Q: The target is a halobacterial output domain-containing protein from Halopelagius.

Target sequence: MNSPNENSNYRPSVAVVEHVAEHLDSDPLALKPLSNAIDPDVLDTFAETGSVAPDSELRFSYLGCDVVVFGDGRVQLSQADDAGDSSDRDE

Starting antibody Fv, each chain numbered sequentially: VH: EVQLQQSGAELVKPGASVKISCKASGYDFTEYFMNWVKQSRGKSLEWIGYILPLIDFTNYNQRFKGKATLTVDKSSSTAYIQLNSLTSEDSAVYYCARSRYDAMSGMDYWGQGTSVTVSS VL: DIVMTQTTSSLSASLGDRVTISCRASQDIDNYLNWYQQKPDGTVKLLLYYASRLQSGVPSRFSGSGSGTDYSLTISNLEPEDIATYYCQQSDSRPLTFGGGTKLEIK

Predicted complex (target, then binder):
């Protein structure tokens, strides 16, 4: 039995799933697991206080979204075609 | 160029411990997983676990918890595996292999392997 | 644990042939599948990652395909240097697991 997770608001791994679910207009529980894209504990450890500098970045792709997790725990999404590739994008 | 150089072969008695080193060069040691993989004679490869030196994070295959301990020395860019309470079942070649931390990556560079032979 | 099965343990072919090595996962691994080549001297190289993406420096005669639970490695125009054992490995979930290997021999 899992105990209530009182830290869900402070865990980047949970925030990533929530942001991607909102972006895809989907139920977070229906998404393919984050562990498919990255070890969730790596994200949460990366963002622990004192682990890395607050503006350090950890970048990965999840369900077609480019995800950035910062050392202070912030999570940002961008379109895959907006990611840090050279600026070649066509429509 | 990326290189992973492992320590030499070990011939040891049952009950002993051994520590294998994997010296990395040619890349930022702290930003890649270092995986360890076991290959018993004539058999498939078994993943033991990985360590991410940047944040000192480890993840172990449950089958190797208590048998294997993964560590790093960031100042020398060296990863280690310690194997305890050795038995004949631990006789194998042990590889270190790096990978990026995202799941779309494979283990892109491998050490040459270290043979451990446990004999009575 | 996700079981990876390579039902063909060894395979013989002639130089110039095209061969296909199969790998089956015990559950859907969503293309999180890598292929490795292990030479007789023990040297291991990554050939393909994410089912079909070719690792830098690997000849284009190696290709990957498949989805879900069924994956394949195809080697076209076999060369003598292709004598090796080929392993699939999934990265969909921990622990990472390997197939049993397919040993390729060239006549």

A: Every structure, gain, loss and tie here is computed rather than measured.

Q: The first trial is heavy-chain A103F with light-chain D30R. Is it true that this would impair recognition?

A: True, predicted recognition is greatly impaired, and no reliable complex emerges. Light-chain D30 in CDR-L1 forms a salt bridge with target K32, so arginine may replace attraction with repulsion, though the two mutations aren't separated.

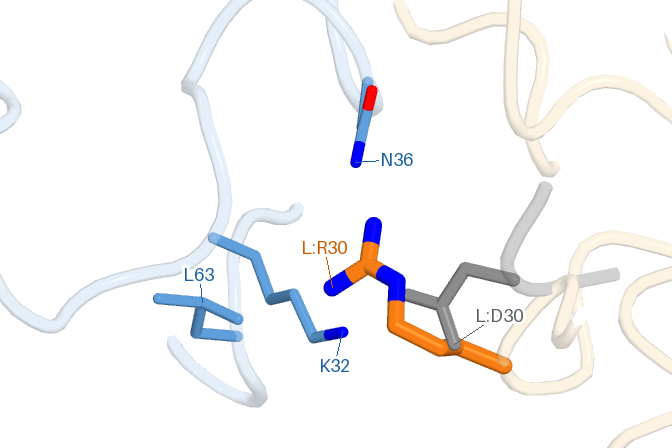
Light-chain D30R, with the old side chain gray, the new one orange, and target K32, N36 and L63 blue. The close-ups each come from a single predicted structure, whose polar contacts are dashed; the discussion ignores those that don't recur across predictions.

Q: Is the antibody a worse binder after heavy-chain N59K?

A: No, it is predicted to bind far better and becomes the current lead. This CDR-H2 asparagine hydrogen-bonds to target D39, whereas lysine forms salt bridges with both D39 and D41. Its reach and positive charge appear to suit that acidic pair.

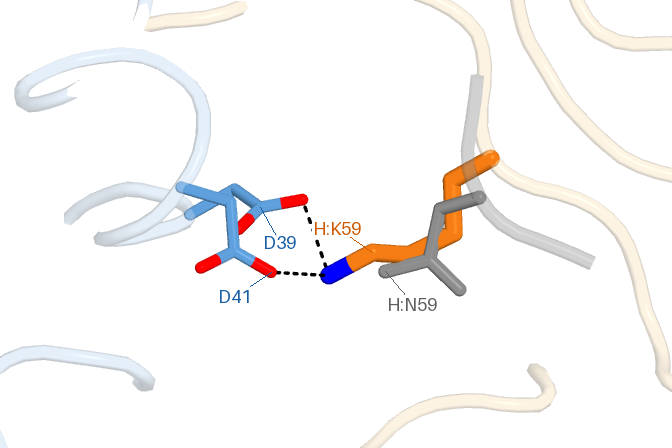
Heavy-chain N59K with target D39 and D41.

Q: What happens to binding with heavy-chain Y101N/A103L and light-chain D92Y?

A: Predicted binding goes down. In CDR-H3, heavy-chain N101 keeps the hydrogen bond to target R59's backbone but loses tyrosine's packing against L58. Light-chain R94 also loses its bond to target S35. New packing by the other two mutations, against target I38 and N36, apparently doesn't compensate.

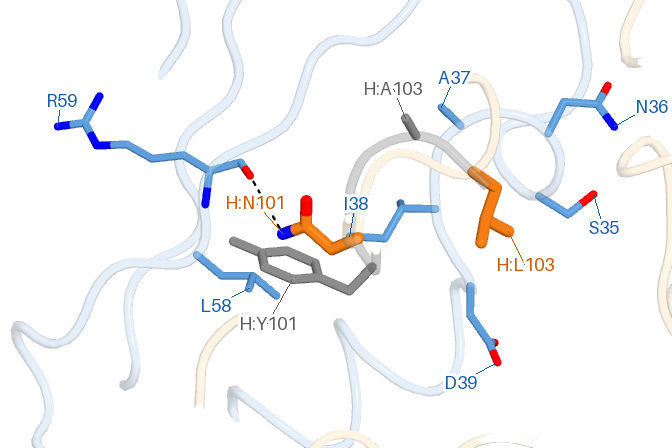
Heavy-chain Y101N/A103L with target S35 through D39, L58 and R59.

Q: Does heavy-chain A103F/M104R with light-chain R53K disrupt association?

A: No, modelled association is promoted, and all three carry forward. Heavy-chain A103 offers only a backbone hydrogen bond to target A37, while phenylalanine lies across N36 through D39 in a shifted pose. That broader packing plausibly helps, but it isn't isolated. Heavy-chain R104 merely grazes target S61, and light-chain K53 makes no lasting contact.

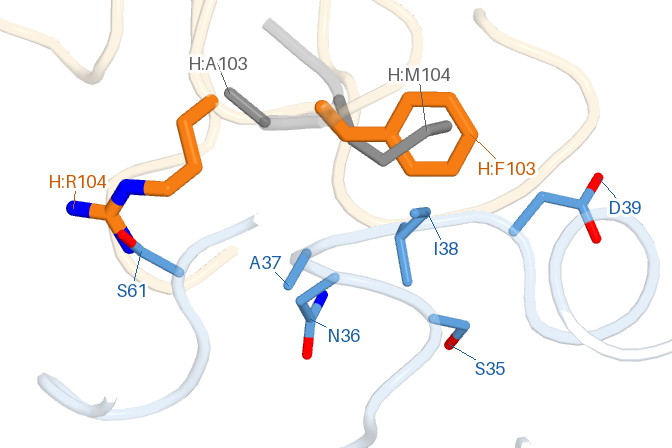
Heavy-chain A103F/M104R with target S35 through D39 and S61.

Q: Suppose heavy-chain F57I and light-chain D30Y are introduced. What would happen?

A: Binding is expected to weaken sharply, with no dependable pose to inspect. The pair removes an aromatic ring covering target D39, D41, V42 and T45, plus the charge that pairs with K32. Either loss could matter.

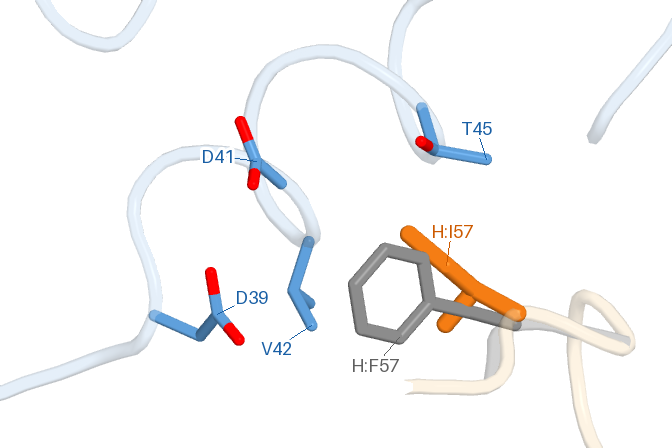
Heavy-chain F57I laid onto the earlier design's pose, with target D39, D41, V42 and T45.

Q: True or false: heavy-chain L54W with light-chain D92Y would outperform the current lead.

A: True in the predictions, so both are kept. The CDR-H2 leucine touches target F46, while the larger tryptophan also reaches L58, plausibly burying more hydrophobic surface. In CDR-L3, tyrosine trades aspartate's hydrogen bonds to target N36 for packing against it.

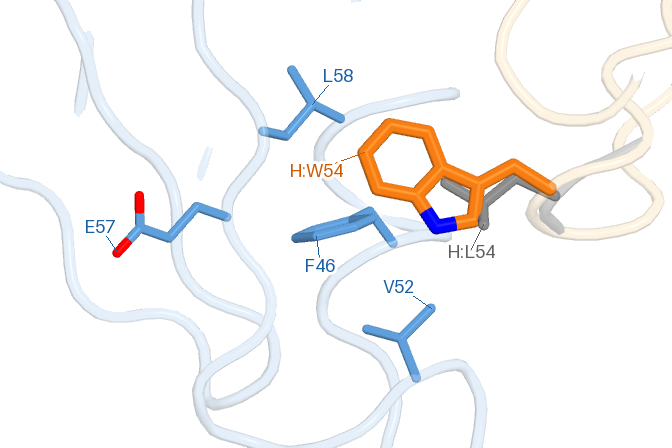
Heavy-chain L54W with target F46, V52, E57 and L58.

Q: Heavy-chain F33Y/R104I with light-chain Y92V would impair recognition. True?

A: True, computed recognition falls steeply. Heavy-chain position 104 loses contact with target D90, while the other two positions still touch V42 and N36. These contacts don't explain so large a drop.

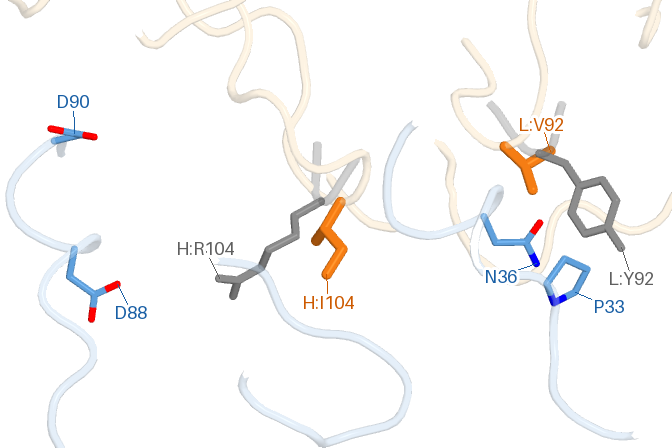
Heavy-chain R104I and light-chain Y92V with target P33, N36, D88 and D90.

Q: Does heavy-chain W54I make a worse binder than the current lead?

A: Yes, it is predicted to bind far worse. Isoleucine touches target V52 instead of F46 and L58, the pose moves, and heavy-chain Y101 loses its hydrogen bond to target R59. Hydrophobicity alone seems insufficient, and tryptophan's breadth probably matters.

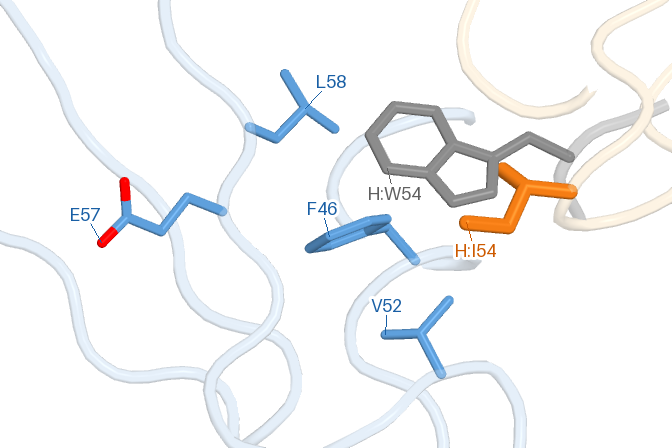
Heavy-chain W54I with target F46, V52, E57 and L58.

Q: What happens to binding in the heavy-chain F103S variant?

A: Modelled binding goes far down. Serine keeps the backbone bond to target A37 and adds hydrogen bonds to the N36 and A37 backbones, but packing along S35 through D39 shrinks to A37 alone. Extra polar bonds apparently cannot replace the ring's coverage.

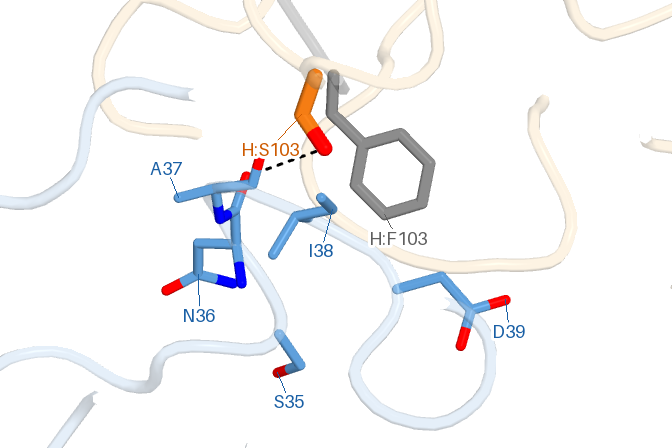
Heavy-chain F103S with target S35 through D39.

Q: Does heavy-chain I55W with light-chain Y50F disrupt association?

A: Yes, predicted association is severely disrupted. Tryptophan keeps isoleucine's contacts with target V42, T45 and F46, adds S51, V52 and L58, and hydrogen-bonds to T45. However, heavy-chain L52 loses target V42, and light-chain position 50 loses target E91. The cause is unclear, but more contacts don't guarantee a better design.

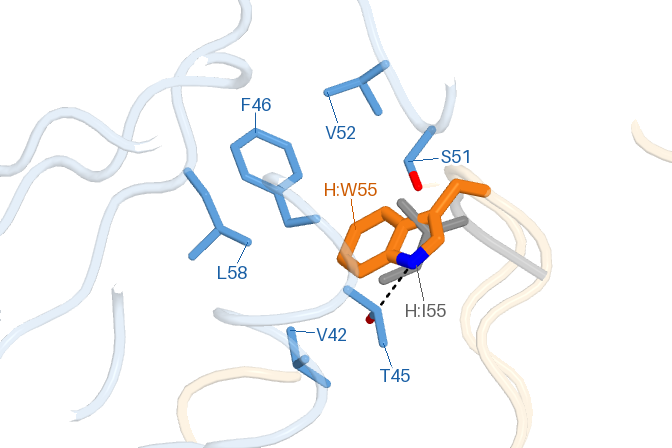
Heavy-chain I55W with target V42, T45, F46, S51, V52 and L58.

Q: Suppose heavy-chain K59N/F103A and light-chain K53S go in. What would binding do?

A: It is expected to weaken greatly. The heavy-chain reversions give up lysine's salt bridges to target D39 and D41 and most of the packing around A37. The pose shifts, and a new salt bridge from light-chain R94 to target D39 seems too little to compensate.

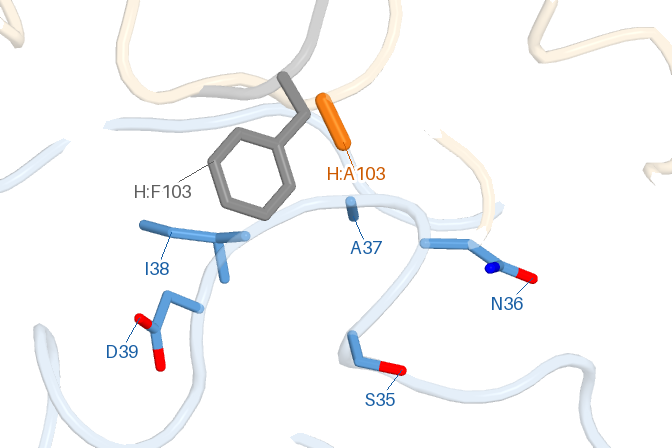
Heavy-chain F103A with target S35 through D39.

Q: True or false: light-chain Y92N would outperform the current lead.

A: False, it is predicted to underperform. Tyrosine rests against target N36, whereas the smaller asparagine only brushes S35 and N36. This single mutation suggests that the ring's packing contributes.

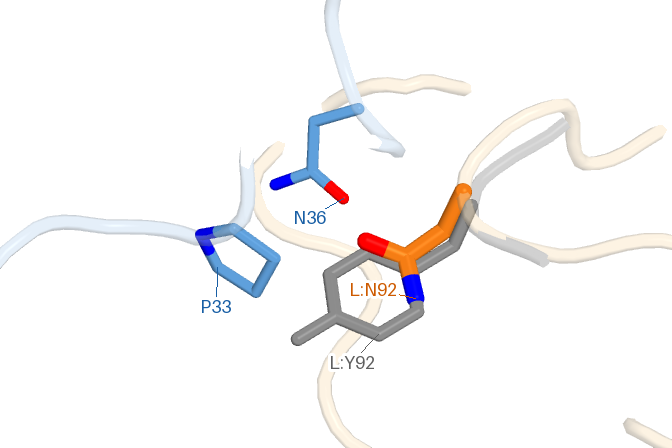
Light-chain Y92N with target P33 and N36.

Q: Heavy-chain I55A/F57L with light-chain Y92K would impair recognition. True?

A: True, computed recognition suffers greatly, and no pose is trustworthy. Smaller CDR-H2 side chains probably cover less of the target helix around V42 and T45, though losing the ring against target N36 may also count.

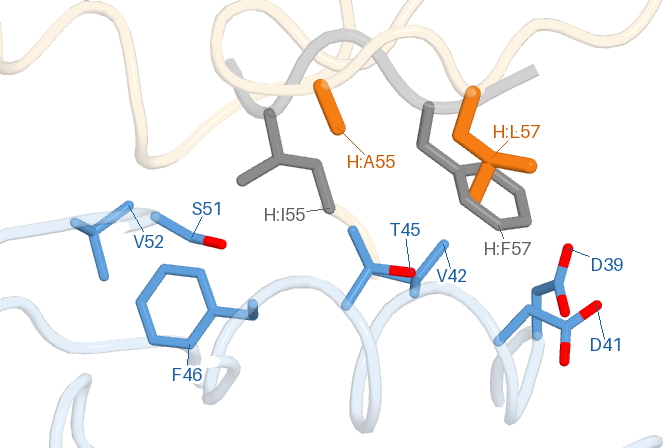
Heavy-chain I55A/F57L with target residues including D39, D41, V42, T45 and F46.

Q: Is the antibody a worse binder after heavy-chain W54E/D102P?

A: Yes, far worse by prediction, with no reliable binding arrangement. Glutamate would put a charge beside hydrophobic target F46 and L58. Heavy-chain D102 has only marginal contacts, but proline could reshape CDR-H3.

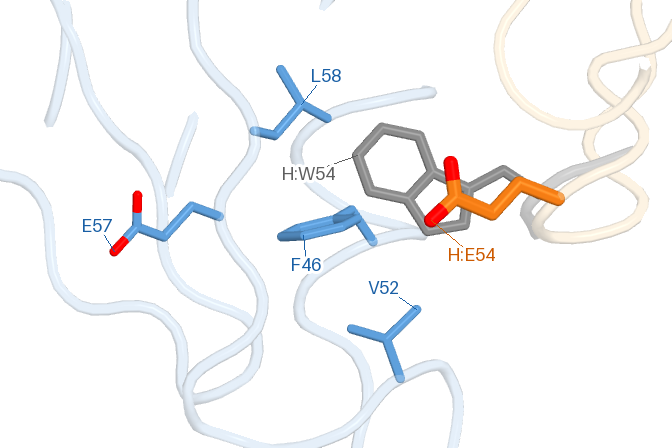
Heavy-chain W54E laid onto the earlier design's pose, with target F46, V52, E57 and L58.

Q: What happens with heavy-chain W54M/F103N and light-chain Y32L?

A: Predicted binding goes down. Methionine keeps target F46 but loses L58, asparagine bonds to the S35 backbone but packs only against A37 and I38, and leucine still meets N36. The pose also moves. Reduced aromatic coverage is a plausible cause.

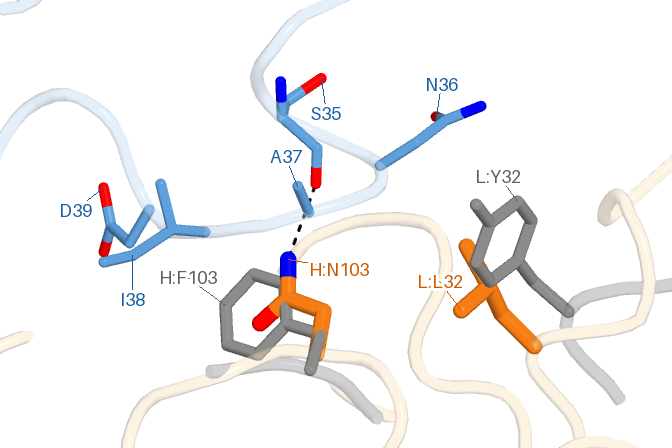
Heavy-chain F103N and light-chain Y32L with target S35 through D39.

Q: Does heavy-chain R104A with light-chain K53Y disrupt association?

A: No, modelled association is about the same, and the current lead stays. Both positions lose contact with target D90, already faint for the lysine, which suggests these contacts are dispensable.

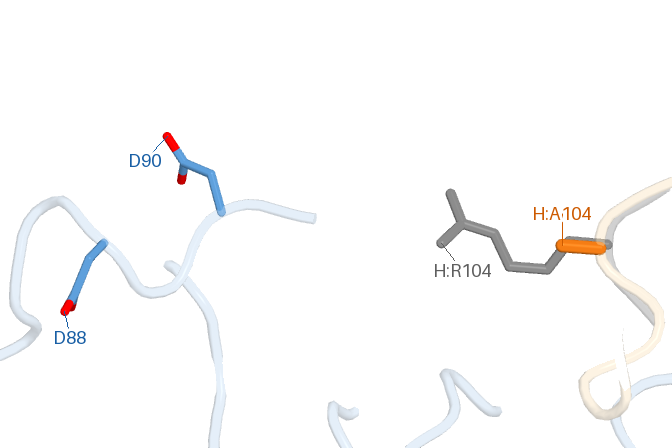
Heavy-chain R104A with target D88 and D90.

Q: Which design is best overall?

A: The one carrying heavy-chain L54W/N59K/A103F/M104R and light-chain R53K/D92Y. It is predicted to bind far better than the start, with a confidently modelled interface.

Final sequence: VH: EVQLQQSGAELVKPGASVKISCKASGYDFTEYFMNWVKQSRGKSLEWIGYILPWIDFTKYNQRFKGKATLTVDKSSSTAYIQLNSLTSEDSAVYYCARSRYDFRSGMDYWGQGTSVTVSS VL: DIVMTQTTSSLSASLGDRVTISCRASQDIDNYLNWYQQKPDGTVKLLLYYASKLQSGVPSRFSGSGSGTDYSLTISNLEPEDIATYYCQQSYSRPLTFGGGTKLEIK

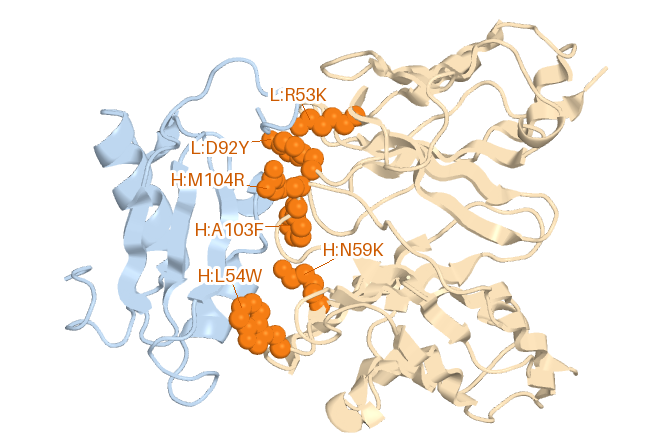
The final complex, with the target pale blue, the binder pale orange, and side chains that differ from the start as orange spheres.

Q: What does this target want from a binder?

A: The predictions favor a positive charge at heavy-chain 59 facing target D39 and D41, and broad aromatic side chains: heavy-chain W54 across target F46 and L58, heavy-chain F103 along target S35 through D39, and light-chain Y92 against target N36. Single mutations support each of these.

They also favor keeping the packing of heavy-chain I55, F57 and Y101 and the negative charge of light-chain D30, though that evidence comes from combined mutations. Heavy-chain 104 and light-chain 53 look more tolerant. The predictions argue against swapping the key rings for smaller or polar side chains, even when new hydrogen bonds form, and against assuming that added bulk always helps.